The target was a DUF1858 domain-containing protein from a Bacteroidota bacterium.

Target sequence: MTVISRNTSIEELVEKIPASVSYLMKEGIRCIACGEPIWGTLEEAARDKGFDDNTIDRFVRELNELASSPGEEKQEPSIRVKKLKDL

Starting minibinder: SEEELRRALLEARLAELYQRLFNYIKEIMPGEEYKRERVKILIKGVMAIFNGEDAEKLKEEFMKYYGFSEEQADRLMELIQEIVEIEKELQ

This is the structural model for those sequences.
Amino acid sequence: MTVISRNTSIEELVEKIPASVSYLMKEGIRCIACGEPIWGTLEEAARDKGFDDNTIDRFVRELNELASSPGEEKQEPSIRVKKLKDL
Amino acid sequence: SEEELRRALLEARLAELYQRLFNYIKEIMPGEEYKRERVKILIKGVMAIFNGEDAEKLKEEFMKYYGFSEEQADRLMELIQEIVEIEKELQ
Repeated sequence: MTVISRNTSIEELVEKIPASVSYLMKEGIRCIACGEPIWGTLEEAARDKGFDDNTIDRFVRELNELASSPGEEKQEPSIRVKKLKDL
Repeated sequence: SEEELRRALLEARLAELYQRLFNYIKEIMPGEEYKRERVKILIKGVMAIFNGEDAEKLKEEFMKYYGFSEEQADRLMELIQEIVEIEKELQ
């Protein structure tokens, strides 16, 4: 099951996958940060930048992979070590 | 390779920081009515600092426009600056 699709709004994409901001910056979809409406869909944003269907499919696939492997979010134990002064 | 490992570790740290930043924004700015604004803060905050805008000016904007406390604005800036540092490293 995919978490997002090409019809997912940028707002929902970022809510579900905050790191998608970094992904979009790297792939050249930076106009969302330059004053473009952030409520458009991933497909709309990508097409505005001239990307074709095959590339949009790749974006969707790679973003869903990012969501499925959230960067080892289990690093909170290292923060616990820093809290030795939690008294 | 060493370069591939380094980039992977930075990307994992970056994903963690983005999640922490967004979670913090949700904590200090709860409510369904702010759903879109929380996303705007995340994107615009990171992009402002990435593009070289003055960090103290952004902090003041957080406090004055959004009403965040200085402690809250300091936490936002800390996370944003860490994110941008890594983003520039990966550039």

All structures and effects on binding described here were computed predictions, not measurements.

The first step made the mutation Q19F in binder helix 1, where the glutamine lay against target P18. The variant's predicted grip was about as tight as before, so the starting design remained the running best. The phenylalanine only grazed P18, suggesting that its ring found little surface to bury.

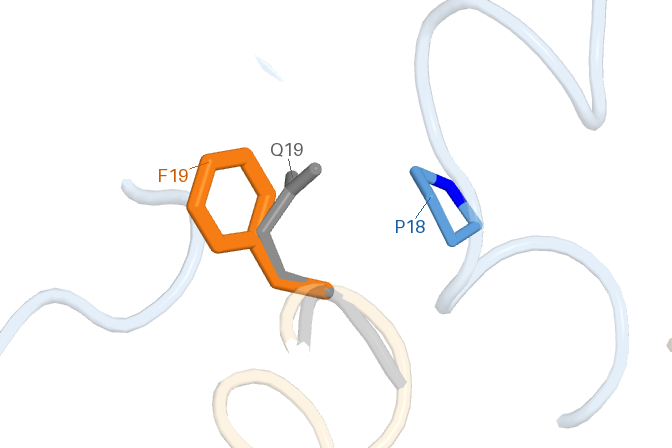
Q19F beside target P18, with the old binder overlaid on the new pose; close-ups show the old side chain gray, the new one orange and target residues blue. In every panel, a dashed line is a polar contact in that particular model; some don't hold up in repeat predictions, and the text doesn't count them.

Step 2 combined E11L and R20K in helix 1. Binder E11 had formed a salt bridge with target K26, while R20 had no lasting target contact. Following these mutations, predicted binding was essentially unaltered, and neither was kept. The leucine hardly reached K26 and the new lysine found no partner, so the bridge appeared dispensable.

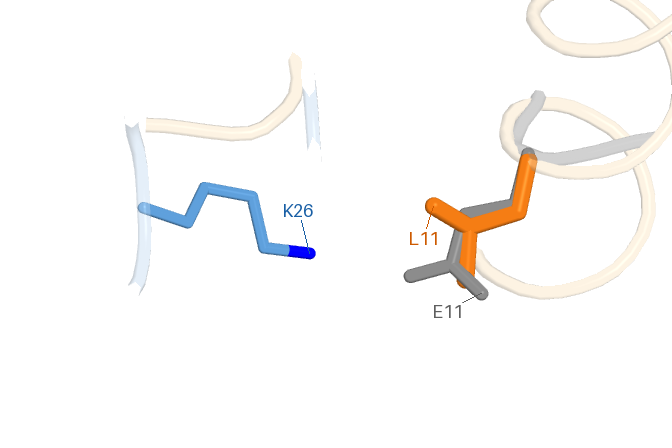
E11L and target K26, with the old binder overlaid on the new pose.

Step 3 tried V39F in helix 2, where the valine sat against target E11 and V14. Our model estimated that V39F diminished binding, and it was dropped. The ring retained both neighbours and also reached target I10, P37 and W39. Despite the added contacts, it may have been too bulky for the helix to seat comfortably.

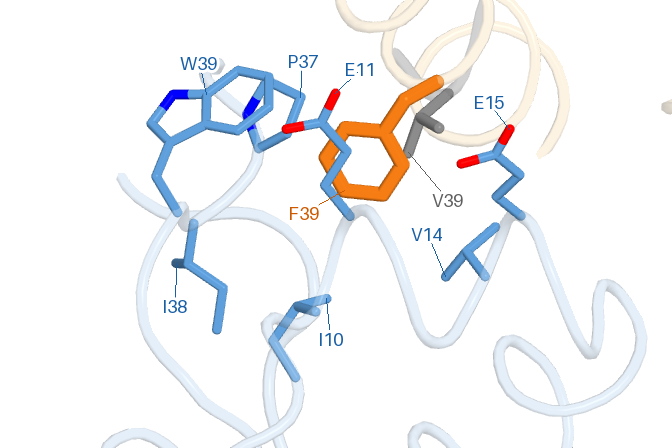
V39F among target I10, E11, V14, P37 and W39.

Step 4 introduced R36F in helix 2. The arginine had made a salt bridge with target E11 and rested on target W39. The takeaway for R36F was that predicted binding deteriorated, so the arginine stayed. The phenylalanine touched E11 but not W39, and setting a nonpolar ring beside a carboxylate, in place of a complementary charge, probably contributed to the loss.

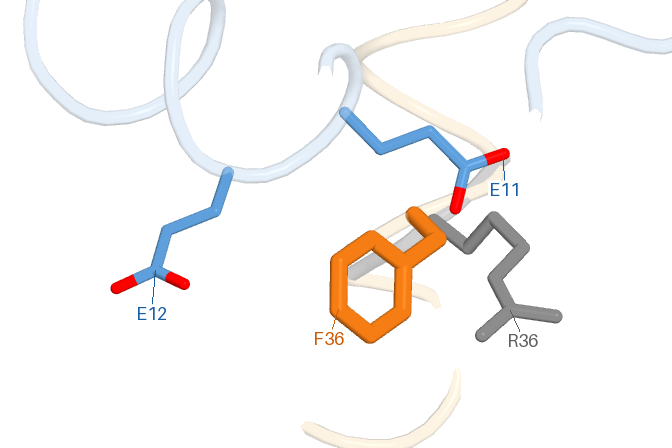
R36F with target E11 and E12, the old binder overlaid on the new pose.

Step 5 paired Y18N in helix 1 with K35E in helix 2. The tyrosine had covered target P18, A19, V21 and S22, and the lysine had formed a salt bridge with target E15. The variant's predicted grip was far looser, and it was discarded. The binder could not be placed reliably. Losing the ring or putting like charges together could each have hurt, but their effects were not separated.

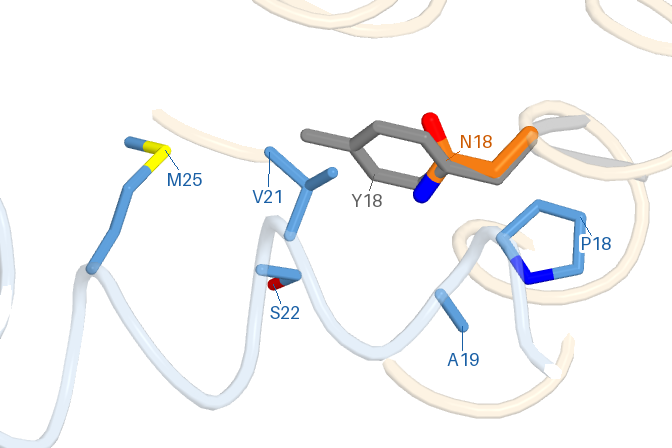
Y18N overlaid on the earlier pose, with target P18, A19, V21, S22 and M25.

Step 6 changed the same tyrosine with Y18R and added E87R in helix 4, where the glutamate had hydrogen-bonded to target S22. Following this pair, predicted binding was greatly reduced, and both were rejected. Again no dependable pose emerged. Both variants lacking binder Y18 had fared badly, hinting that its ring mattered, although each carried a second mutation.

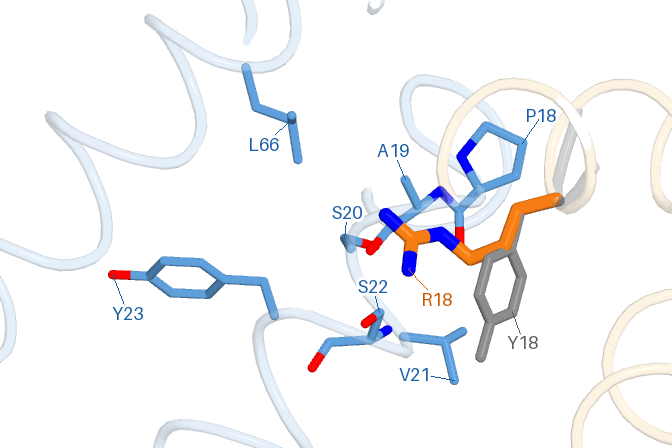
Y18R overlaid on the earlier pose, with target P18 through Y23 and L66.

Step 7 joined L14Y in helix 1 with L42V in helix 2. Binder L14 had only brushed target S22, whereas L42 pressed against target P18. Our model estimated that the pair sharply diminished binding, so neither was kept. The pose was too uncertain to read. Crowding by the tyrosine and a gap left by the shorter valine were both plausible causes.

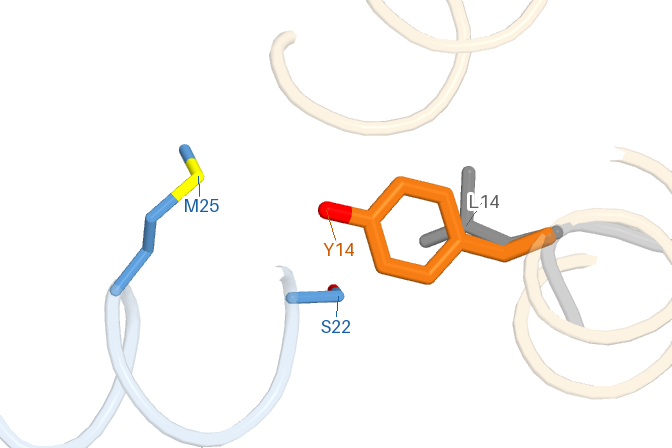
L14Y overlaid on the earlier pose, near target S22 and M25.

Step 8 made N51D in helix 2 and Y65K in helix 3, at positions with no persistent target contact. The takeaway was that predicted binding improved, and this variant became the running best. Binder D51 formed a salt bridge with target R30, while K65 found no steady partner. The pose shifted, bringing binder V39, K40 and I43 against target E15, W39 and C31, respectively. The new charge pair was the likelier source of the gain, though neither mutation was tested alone.

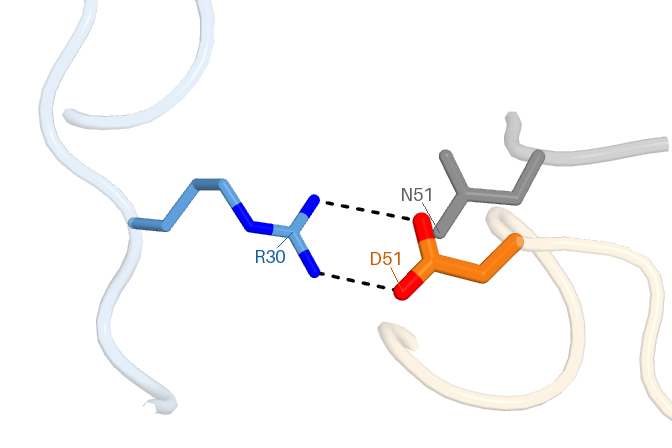
N51D and target R30.

Step 9 applied K40S to this design, replacing a helix 2 lysine that lay against target P37 and W39. The variant's predicted grip was tighter than before, making it the running best, with N51D and Y65K carried along. The serine touched only W39, and the pose shifted again. The contacts did not explain the gain, but a short side chain may have let the helix settle more easily against this target loop.

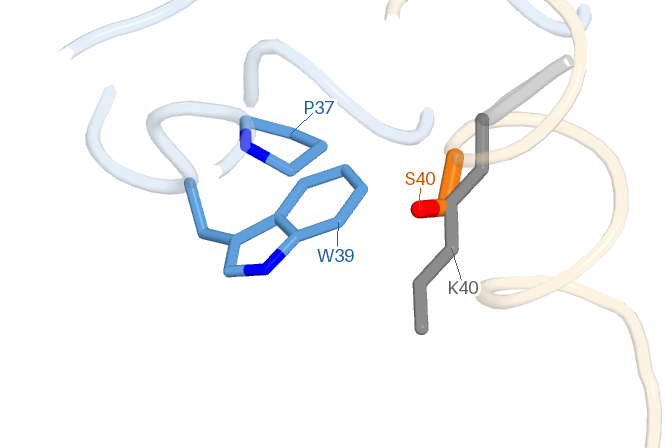
K40S beside target P37 and W39.

Step 10 combined A15N in helix 1 with K44R in helix 2. The alanine had grazed target A19, while the lysine lay along target E36 and P37, forming a salt bridge with E36. Following these mutations, predicted binding was reduced, and they were dropped. In a shifted pose, binder N15 met target L66 and hydrogen-bonded to S69, but R44 merely brushed target I32. The lost bridge may have outweighed the new contacts, although either mutation could have moved the binder.

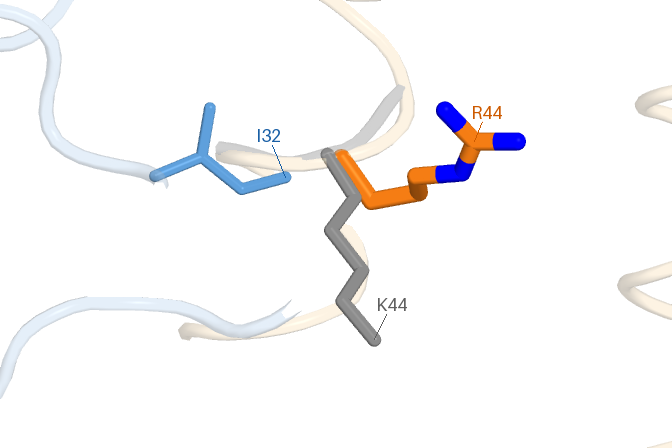
K44R and target I32, with the old binder overlaid on the new pose.

Step 11 tested I43T in helix 2, where the isoleucine nestled against target C31 and P37. Our model estimated that I43T greatly diminished binding, so the isoleucine stayed. The threonine touched target V14 and C31 but no longer P37. Being smaller and bearing a hydroxyl, it probably filled this largely nonpolar patch poorly.

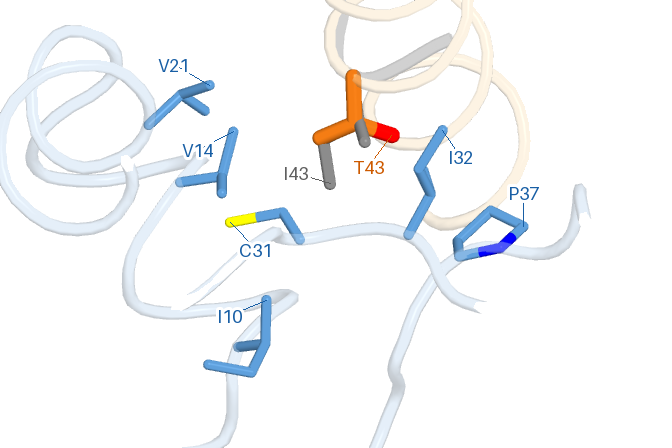
I43T among target I10, V14, V21, C31, I32 and P37.

Step 12 made M47S one turn further along helix 2, where the methionine contacted target M25, R30 and I32. The takeaway was that predicted binding held roughly steady, and the running best was unchanged. The serine retained only I32, which binder I43 now touched too. That added packing may have offset the loss of the long side chain.

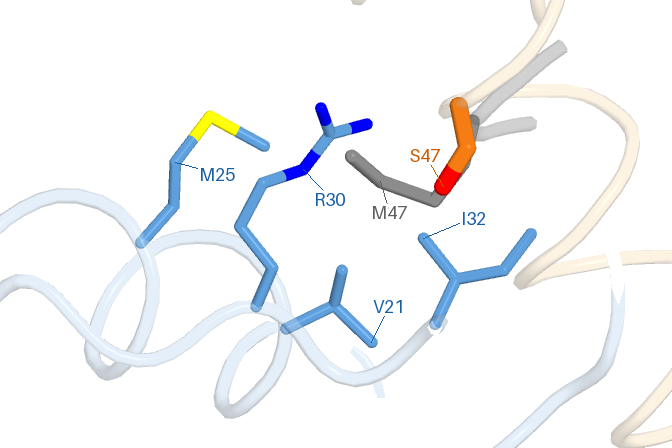
M47S with target V21, M25, R30 and I32.

Step 13 changed that methionine with M47R and added E87G, removing a helix 4 side chain that hydrogen-bonded to target S22 and leaned on S22 and M25. The variant's predicted grip was looser, and it was set aside. The arginine touched target M25 and I32, the glycine had no stable contact, and binder I43 slid from target C31 and P37 to V14. A positive charge near target R30, or glycine's tendency to destabilize helices, could have been responsible.

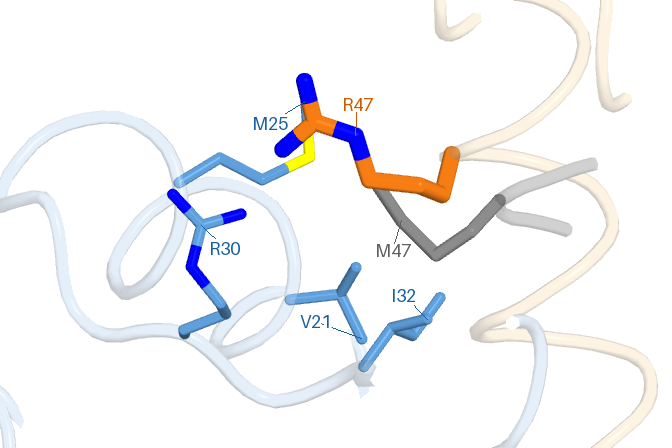
M47R with target V21, M25, R30 and I32.

Step 14 tried E87T alone, altering the same partner of target S22 and M25. Following E87T, predicted binding was about the same, and it was not adopted. The threonine preserved the hydrogen bond to S22 without the packing, and in the shifted pose binder Y18 also hydrogen-bonded to S22. A small polar side chain therefore seemed sufficient here.

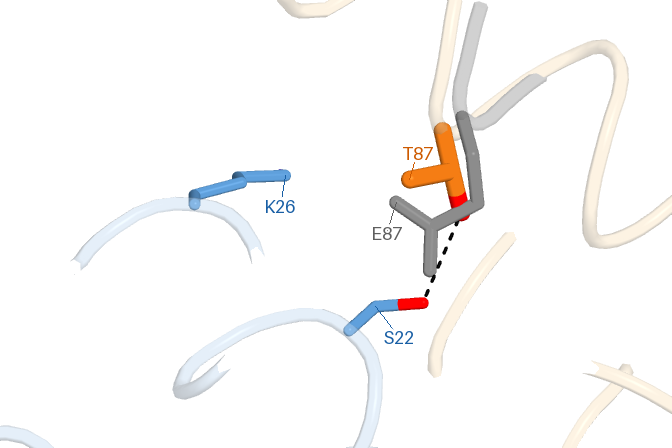
E87T with target S22 and K26, the old binder overlaid on the new pose.

Step 15 paired A12I in helix 1 with K35R in helix 2. In the running best, the alanine had no regular target contact and the lysine formed a salt bridge with target E15. Our model estimated that the pair did not appreciably change binding, so neither was kept. The isoleucine found no partner, while the arginine lay against E15 and maintained the bridge, suggesting that either positive side chain would serve.

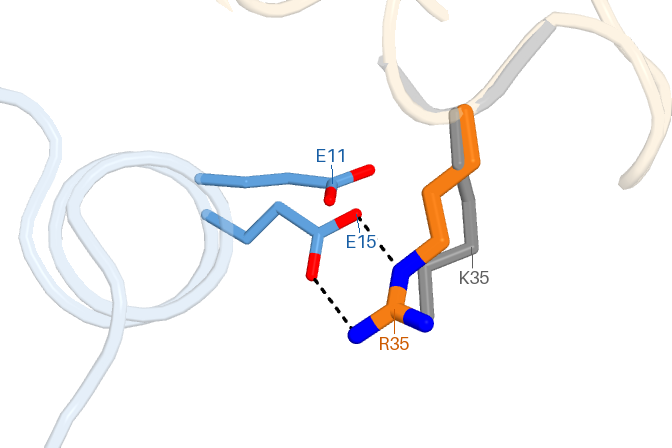
K35R with target E11 and E15, the old binder overlaid on the new pose.

Step 16 used E11K to reverse the charge of the helix 1 residue that paired with target K26. The takeaway was that predicted binding held about steady, leaving the running best in place. The lysine made no lasting target contact. As in step 2, the bridge seemed to add little, perhaps because water could readily solvate these charges.

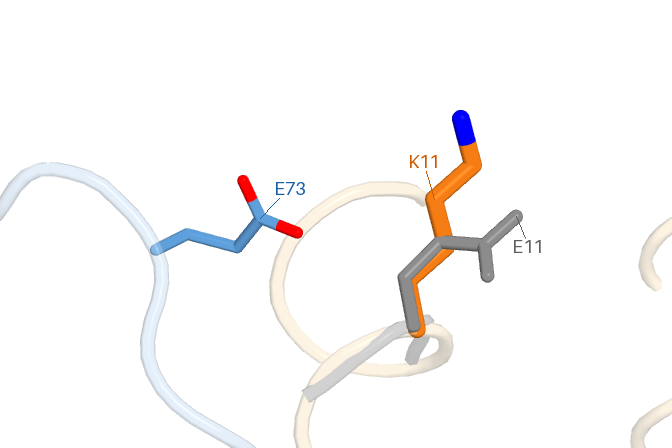
E11K and target E73, with the old binder overlaid on the new pose.

Step 17 brought I43T and M47R together in helix 2. The isoleucine had touched target C31 and P37, and the methionine target M25, R30 and I32. The variant's predicted grip was far looser, and it was rejected. The binder adopted a different pose, with T43 against target G35 and R47 in a salt bridge with target E36. Since I43T alone had caused a large drop, it could have accounted for much of this one.

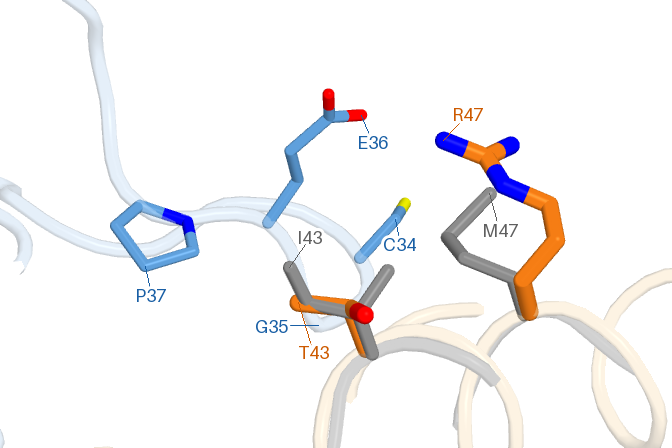
I43T and M47R with target C34, G35, E36 and P37, the old binder overlaid on the new pose.

Step 18 introduced A15F in helix 1, where the alanine only just reached target A19. Following A15F, predicted binding was essentially unaltered, and the mutation was not kept. The ring lay against target A19, L66 and P70. These added contacts brought no evident benefit, possibly because they fell at the edge of the site.

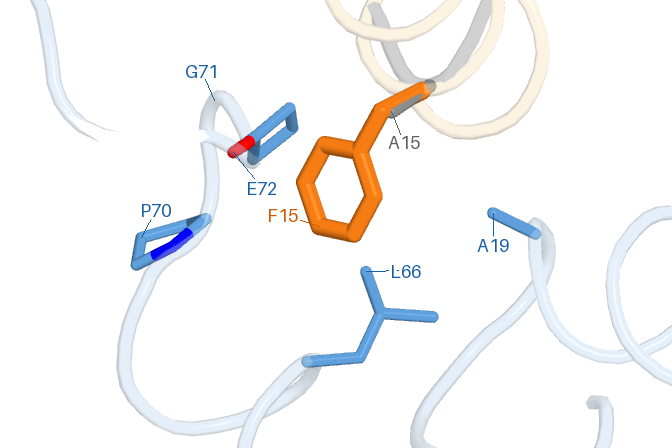
A15F with target A19, L66 and P70, the old binder overlaid on the new pose.

The best design overall came from step 9. It carried K40S, N51D and Y65K, and was predicted to bind far better than the starting design, with a confidently modelled interface.

Final sequence: SEEELRRALLEARLAELYQRLFNYIKEIMPGEEYKRERVSILIKGVMAIFDGEDAEKLKEEFMKKYGFSEEQADRLMELIQEIVEIEKELQ

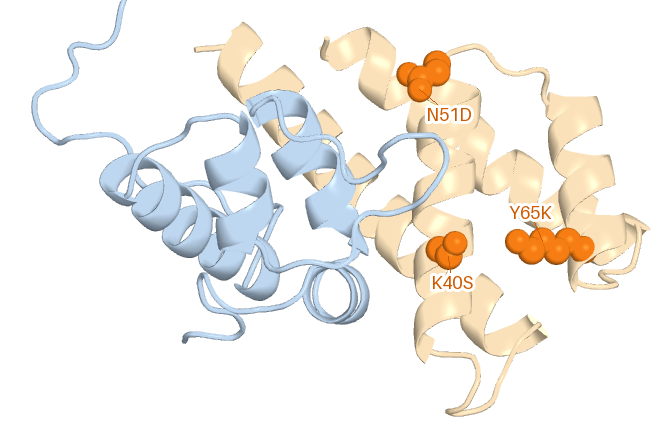
The final complex, with the target pale blue, the binder pale orange and the side chains that differ from the start as orange spheres.

The predictions favored a binder with closely fitting aliphatic side chains along helix 2. Binder I43, against target C31 and P37, was the clearest case, as threonine there was very costly, while position 39 did better with valine than phenylalanine. Binder L42 and the aromatic Y18 also looked worth preserving, though that evidence came from paired mutations. Binder F22 and F50 contacted the target but were never varied.

Around this core, the predictions favored complementary charges: binder R36 facing target E11, lysine or arginine at 35 facing target E15, and probably K44 facing target E36 and D51 facing target R30. Serine was preferred to lysine at binder position 40, beside target W39, and either glutamate or threonine at 87 could hydrogen-bond to target S22. Binder positions 11, 12, 15, 19, 20 and 47 each tolerated at least one substitution without gain. The changes to avoid were polar or oversized side chains in the core and the removal of salt bridges along helix 2, and extra hydrophobic bulk at the rim offered no predicted advantage.